Side-chain changes in a minibinder against a YecH family protein

The binder covers a largely polar surface on the YecH family protein of Photobacterium sanguinicancri. Arginines and a lysine make one side positively charged, while histidines, a tyrosine and a cysteine-bearing loop form the other.

Target sequence: MTESVHAHNVLNMLLEDGADFTLASLRQAVVTQFGDDVRFYTCSQQGLTFDALLAFLLDRRKVIQDGDKITANRDRMCSH

Starting binder sequence: SAFEILRRAHERFMRELERNPTRRAAERYDREMNRLVERLKRGLSPEEADELLNLRENASMEYHQRLEELRRRRR

A model of the two together, with the target as the first chain:
């Protein structure tokens, strides 16, 4: 039985000091930490693969892809 | 305003989470906050609705991070 992981876990990896991820290295880090069969959820979606989660985060502009690099969009993560 | 209403609701749920950090509480939080956002965005421009949704998404991340922290401490 596979346990779902909340999306903030991936965002936290991107927010770590010294984070320097490409899509490939982020995917590998996710597999290493959570397994290759992990599923993710958000407030509105469940059962997401890593690729589906990343697409959601890019669409919501929580994540920025600049060439090969993937980074957290800190401007959209401000809490009031 | 819609943003203040959302923030106050989130803060209330965060206080309740500290007292009762369970999966059941998290399911109620997500359900009620989603319902609140749907209601509040109807009176907003598209740009304001996107901002409200962004705040909802950020609030969810904060909530679930805290839930995981609290459940680690109570093992």
């Amino acid at each position: 039985m596979t346990e779902s992981v909340h999306a903030h876990n991936v965002l936290n990896m991107l927010l770590e000091d010294g984070a320097d991820f490409t899509l490939a290295s982020l995917r590998q880090a996710v597999v290493t930490q959570f397994g290759d069969d992990v599923r993710f959820y958000t407030c509105s979606q469940q059962g997401l693969t890593f690729d589906a989660l990343l697409a959601f985060l890019l669409d919501r502009r929580k994540v920025i892809q600049d060439g090969d690099k993937i980074t957290a969009n800190r401007d959209r993560m401000c809490s009031h | 305003s819609a943003f203040e209403i959302l923030r106050r609701a989130h803060e209330r749920f965060m206080r309740e989470l500290e007292r009762n950090p369970t999966r059941r509480a998290a399911e109620r939080y997500d359900r009620e906050m989603n319902r609140l956002v749907e209601r509040l965005k109807r009176g907003l421009s598209p740009e304001e609705a996107d901002e409200l949704l962004n705040l909802r998404e950020n609030a969810s991340m904060e909530y679930h991070q805290r839930l995981e922290e609290l459940r680690r401490r109570r093992r």

The 75-residue binder meets this surface mainly through its third helix, with its second helix touching the loop. All structures and outcomes are computed rather than measured, each effect coming from a comparison of predicted interfaces. Every step modifies the current lead, the best design so far.

1. R56N with Q65E, both in helix 3, leaves predicted binding about the same. Asn56 only grazes target Cys43, where arginine packed, and Glu65 rests on target His8 as glutamine did. Binder Ser60 trades its hydrogen bond to target His6 for contact with Cys43. The starting design remains the lead.

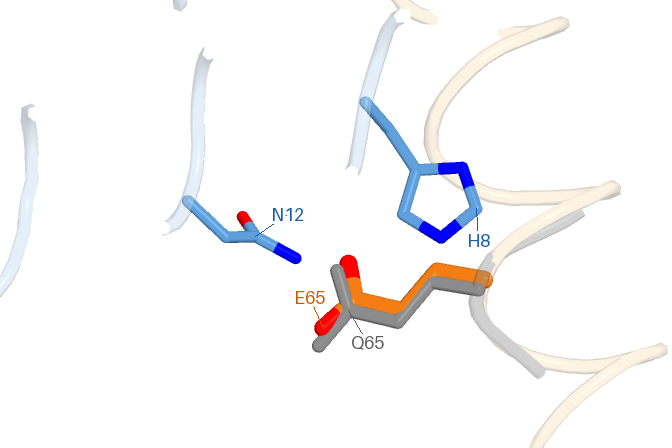
Q65E near target His8 and Asn12, with the old side chain gray, the new one orange and target residues blue. Throughout, dashed lines are the polar contacts of just the one model drawn; only those that persist from model to model count as bonds in the text.

2. In the M61D variant, predicted recognition of the target improves over the current lead. Methionine in helix 3 touched target His8 and Leu11; aspartate keeps only His8, and binder Asn54 loses a backbone hydrogen bond to target Lys62. These contacts do not explain the gain, though an acid may suit the positive surroundings. M61D is carried forward.

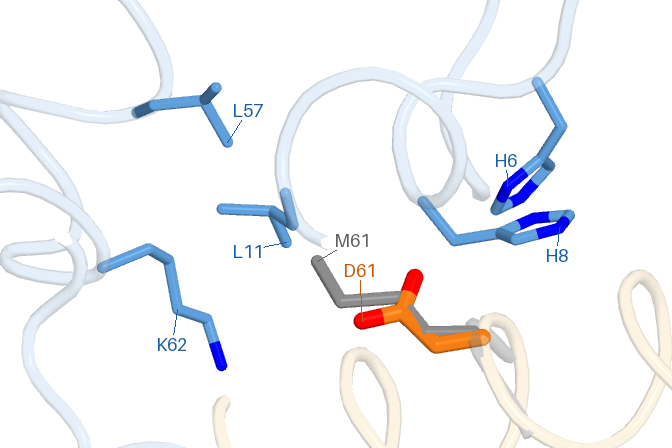
M61D among target His6, His8, Leu11 and Lys62.

3. Modelled affinity after H64E and E68L stands far below that of the current lead. Late in helix 3, Glu64 retains a hydrogen bond to target Tyr41 but no longer packs against it, while Leu68 gives up glutamate's hydrogen bond to target His8. Either loss could matter, despite a new bond from binder Asp61 to His8.

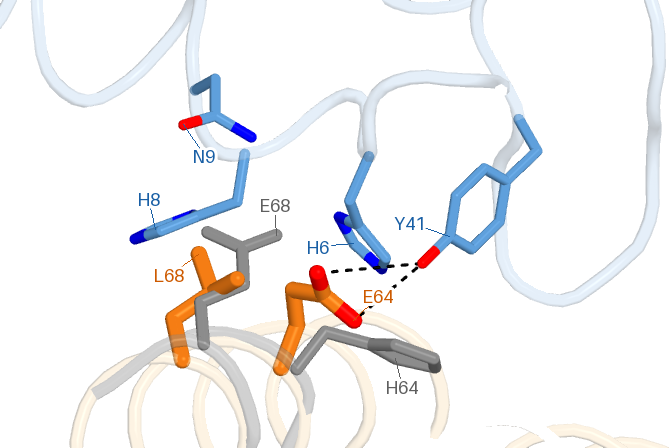
H64E and E68L facing target His6, His8, Asn9 and Tyr41.

4. D30Q with R71E appears beneficial to predicted binding. In helix 2, Asp30 scarcely reached target Cys43; the longer glutamine packs there and hydrogen-bonds to the backbone of target Thr42. Binder Arg23 gains a bond to target Tyr41, binder His64 switches its bond from Tyr41 to target His6, and the backbone of binder Asp50 engages target Arg60. Position 71 in helix 3 makes no lasting contact either way, but its charge could contribute. Both changes are kept.

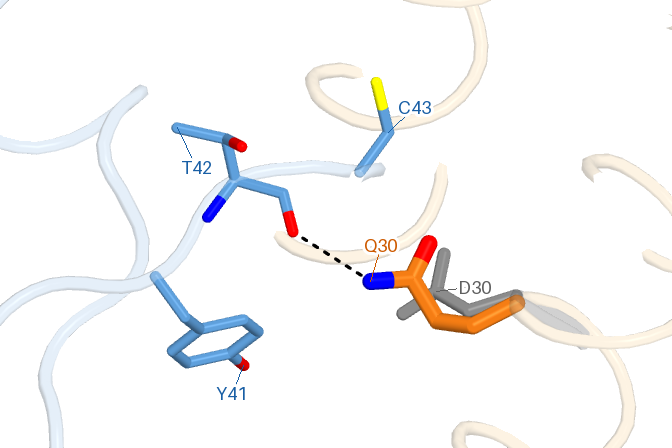
D30Q beside target Tyr41, Thr42 and Cys43.

5. For S60D with H64F, the prediction is improved binding. In helix 3, Asp60 preserves serine's hydrogen bond to target His6, adds one to the backbone of target Cys43 and packs against that residue. Phe64 loses histidine's bond to His6 but still lies against His6 and target Tyr41. Better loop anchoring and a nonpolar ring may both help, and the pair joins the lead.

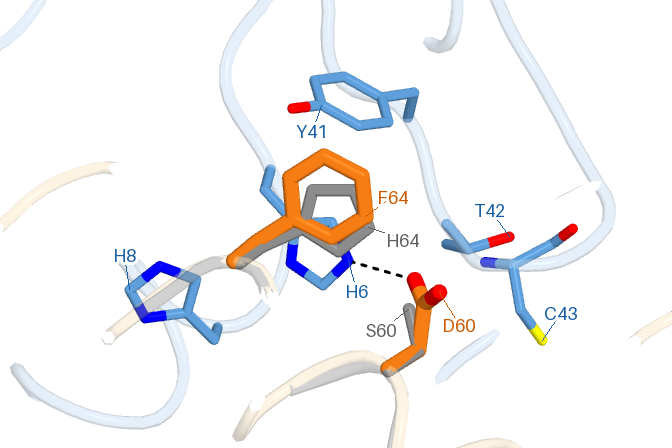
S60D and H64F with target His6, Tyr41 and Cys43.

6. With R56T and E57Q, computed recognition is far poorer than in the current lead. Thr56 loses contact with target Cys43. Midway along helix 3, Glu57 formed salt bridges with target Arg60 and Lys62, whereas neutral glutamine merely brushes the surface. Since shortening residue 56 was tolerated in step 1, the lost charge is the likelier cause.

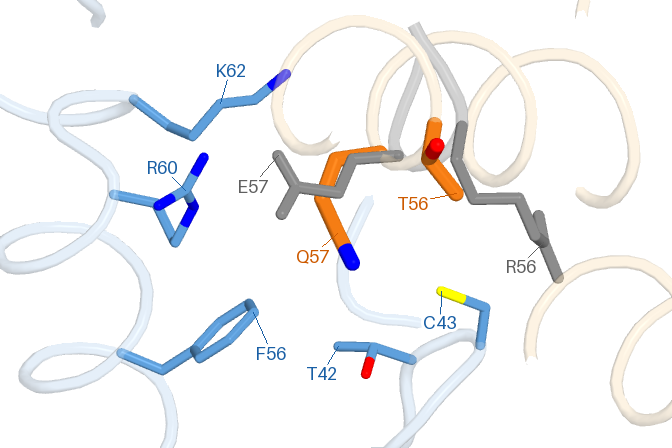
R56T and E57Q near target Cys43, Phe56, Arg60 and Lys62.

7. Expected affinity after F64Y falls far below the lead's. Tyrosine contacts target His6 and Tyr41 as phenylalanine did, but hydrogen bonds vanish from binder Gln30 to target Thr42 and from binder Glu68 to target Asn9. Accommodating the added hydroxyl may shift the interface.

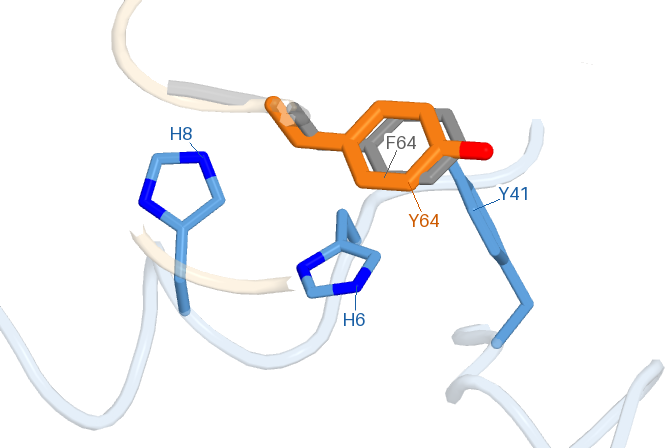
F64Y beside target His6, His8 and Tyr41.

8. R7V appears inconsequential for predicted binding. Neither side chain at this helix 1 position holds a contact with the target, which probably explains the indifference. The lead keeps Arg7.

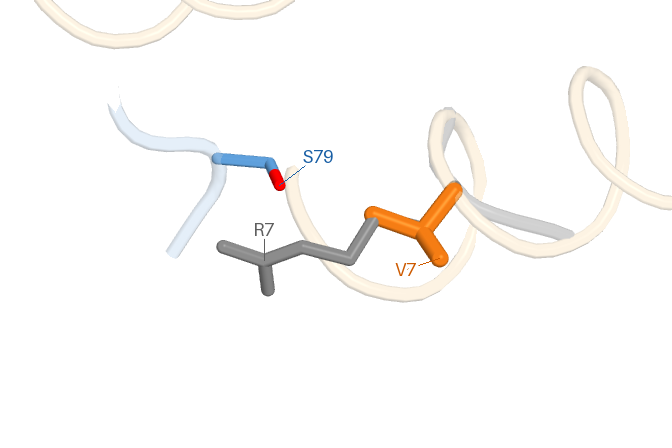
R7V shown with target Ser79.

9. For E57A, the model gives greatly impaired binding. Alanine has neither the reach nor the charge for glutamate's salt bridges to target Arg60 and Lys62. The variant cannot be placed reliably on the target, so its contacts are unknown.

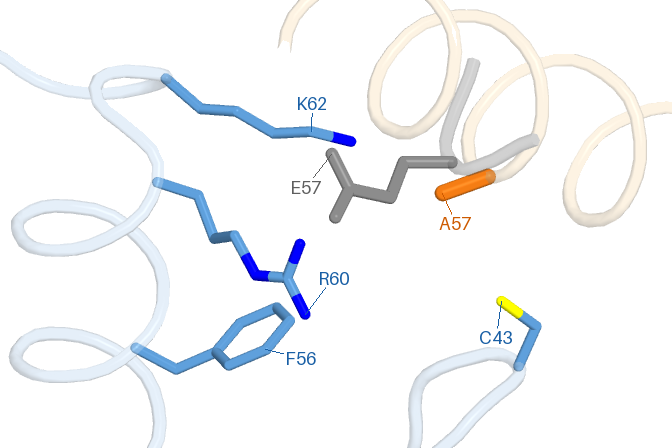
E57A with target Cys43, Phe56, Arg60 and Lys62.

10. In the E57D variant, predicted recognition is far poorer than in the current lead. Aspartate keeps the salt bridge to target Arg60, but loses the one to target Lys62 and the packing against both. Charge alone seems insufficient without glutamate's extra methylene.

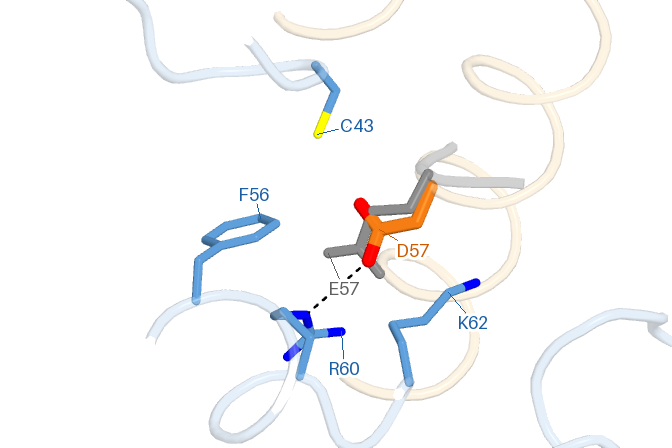
E57D facing target Arg60 and Lys62.

11. Computed affinity after E57D with D61E stands far below the lead's. Asp57 again bridges only to target Arg60, while Glu61 keeps target His8, reaches target Leu11 and pairs with target Lys62. However, binder Asn54 loses its bond to Lys62, binder Glu68 loses its bond to target Asn9, and binder Arg56 approaches the like-charged Arg60. Supplying the lysine's partner from another position apparently cannot replace Glu57.

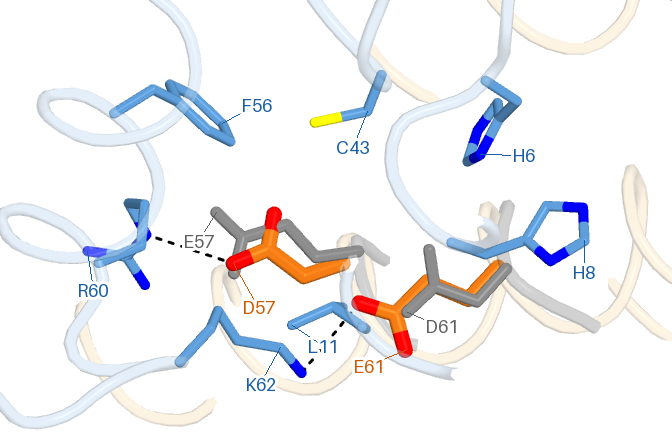
E57D and D61E among target His8, Leu11, Arg60 and Lys62.

12. Q30K appears neutral for modelled binding. Lysine hydrogen-bonds to the backbone of target Thr42, as glutamine does, and rests against target Cys43. A long hydrogen-bond donor may be enough here, charged or not. Gln30 stays.

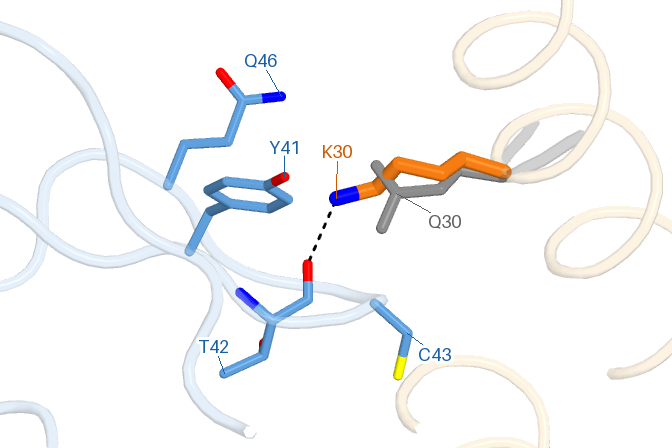
Q30K beside target Tyr41, Thr42, Cys43 and Gln46.

13. The prediction for F64E with E68G is severely impaired binding. Glu64 still contacts target His6 and Tyr41, even adding a hydrogen bond to the tyrosine, but Gly68 abandons target His8 and Asn9, and binder Gln30 loses its bond to target Thr42. Partly burying a charge is costly and glycine destabilizes helices, so either change could be responsible.

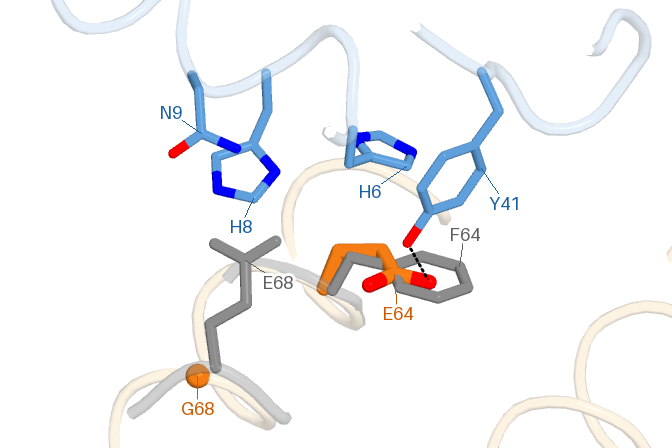
F64E and E68G with target His6, His8, Asn9 and Tyr41.

14. In the R23A variant, recognition is predicted to be far poorer than in the current lead. Truncating this helix 2 arginine removes its hydrogen bond to target Tyr41, and the bond from binder Gln30 to target Thr42 goes too. Arg23 may help hold its helix against the loop.

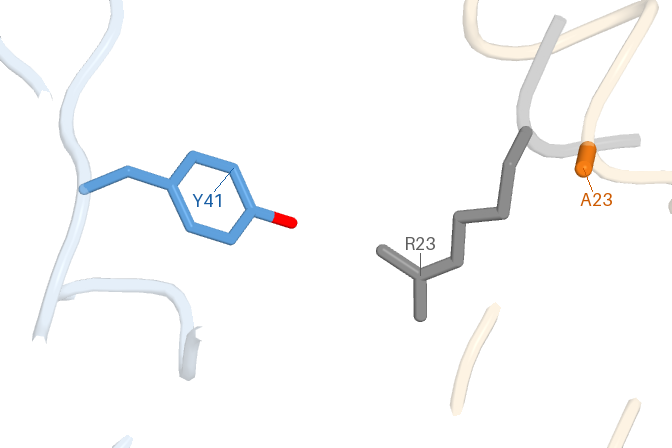
R23A near target Tyr41.

15. Modelled affinity after N54S and N58H lies far below the lead's. Both helix 3 asparagines hydrogen-bonded to target Lys62 and the backbone of target Arg76. Serine may be too short and histidine too bulky to do the same, though no dependable placement emerges to test this.

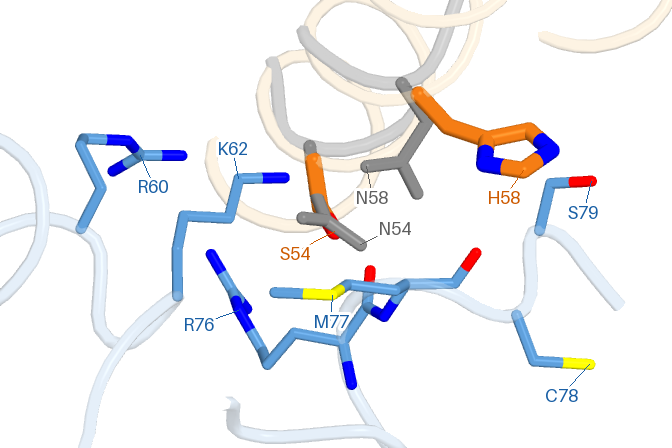
N54S and N58H, with the variant laid onto the earlier design's pose, near target Lys62, Arg76 and Met77.

16. D50Y with R56W appears strongly detrimental to predicted binding. Early in helix 3, Asp50 formed salt bridges with target Arg60, Arg61 and Arg76, which tyrosine cannot do. Tryptophan adds bulk where Arg56 met target Cys43. The variant's position on the target is uncertain, and neither change can be singled out.

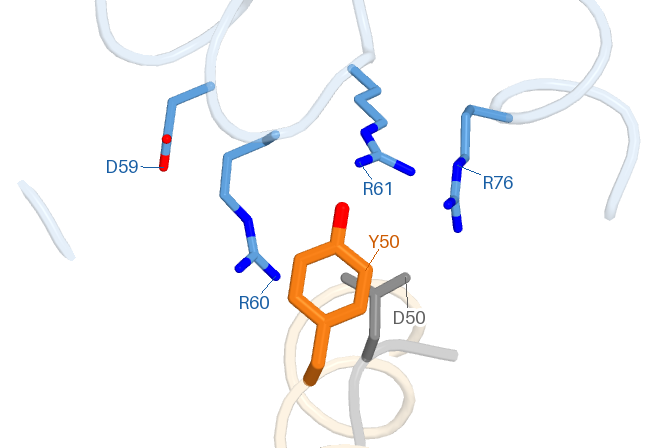
D50Y among target Asp59, Arg60, Arg61 and Arg76.

17. For D60M with F64H, computed binding is much weaker. Met60 still touches target Cys43 but loses aspartate's hydrogen bonds to that backbone and to target His6. His64 retains the packing against target His6 and Tyr41, while binder Glu68 loses its bond to target Asn9. This removes both side chains introduced in step 5, again without separating their roles.

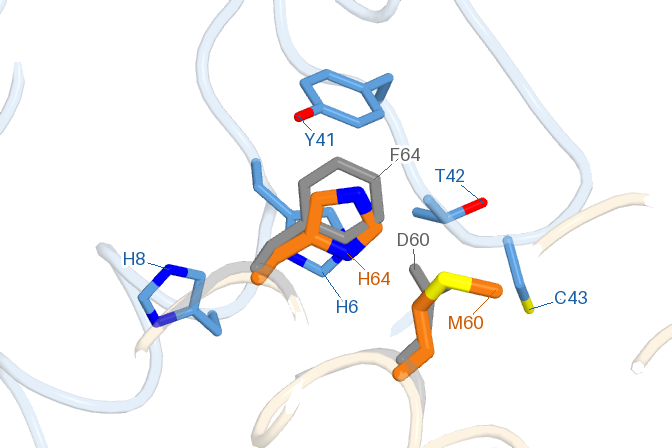
D60M and F64H facing target His6, Tyr41 and Cys43.

The best design is the lead from step 5, which carries D30Q, S60D, M61D, H64F and R71E. It is predicted to bind far better than the start, with a confidently modelled interface.

Final binder sequence: SAFEILRRAHERFMRELERNPTRRAAERYQREMNRLVERLKRGLSPEEADELLNLRENADDEYFQRLEELERRRR

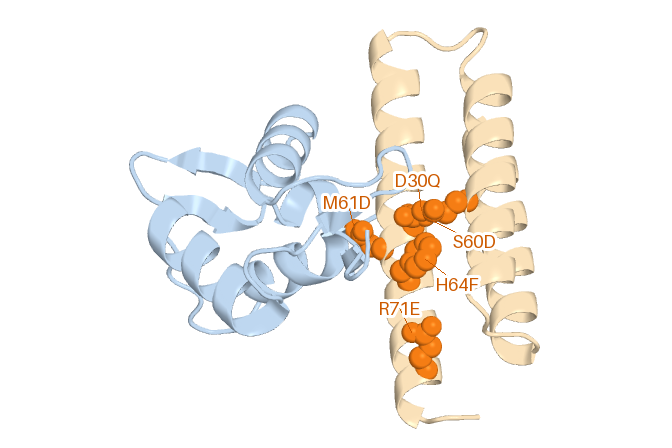
The final complex, with the target pale blue, the binder pale orange and side chains that differ from the start as orange spheres.

Against the target's positive patch, the predictions favor acids on helix 3. The clearest requirement is binder Glu57, whose length and charge let it span target Arg60 and Lys62. Binder Asp50, Asn54 and Asn58 also look important, although they were altered only in paired changes.

Across the histidines, tyrosine and loop, the predictions favor a binder with Arg23, a long hydrogen-bond donor at 30, aspartates at 60 and 61, phenylalanine at 64 and probably glutamate at 68. They argue against shortening or neutralizing Glu57, truncating Arg23, adding a hydroxyl to Phe64, or making combined changes that strip the hydrogen bonds from positions 60 or 68.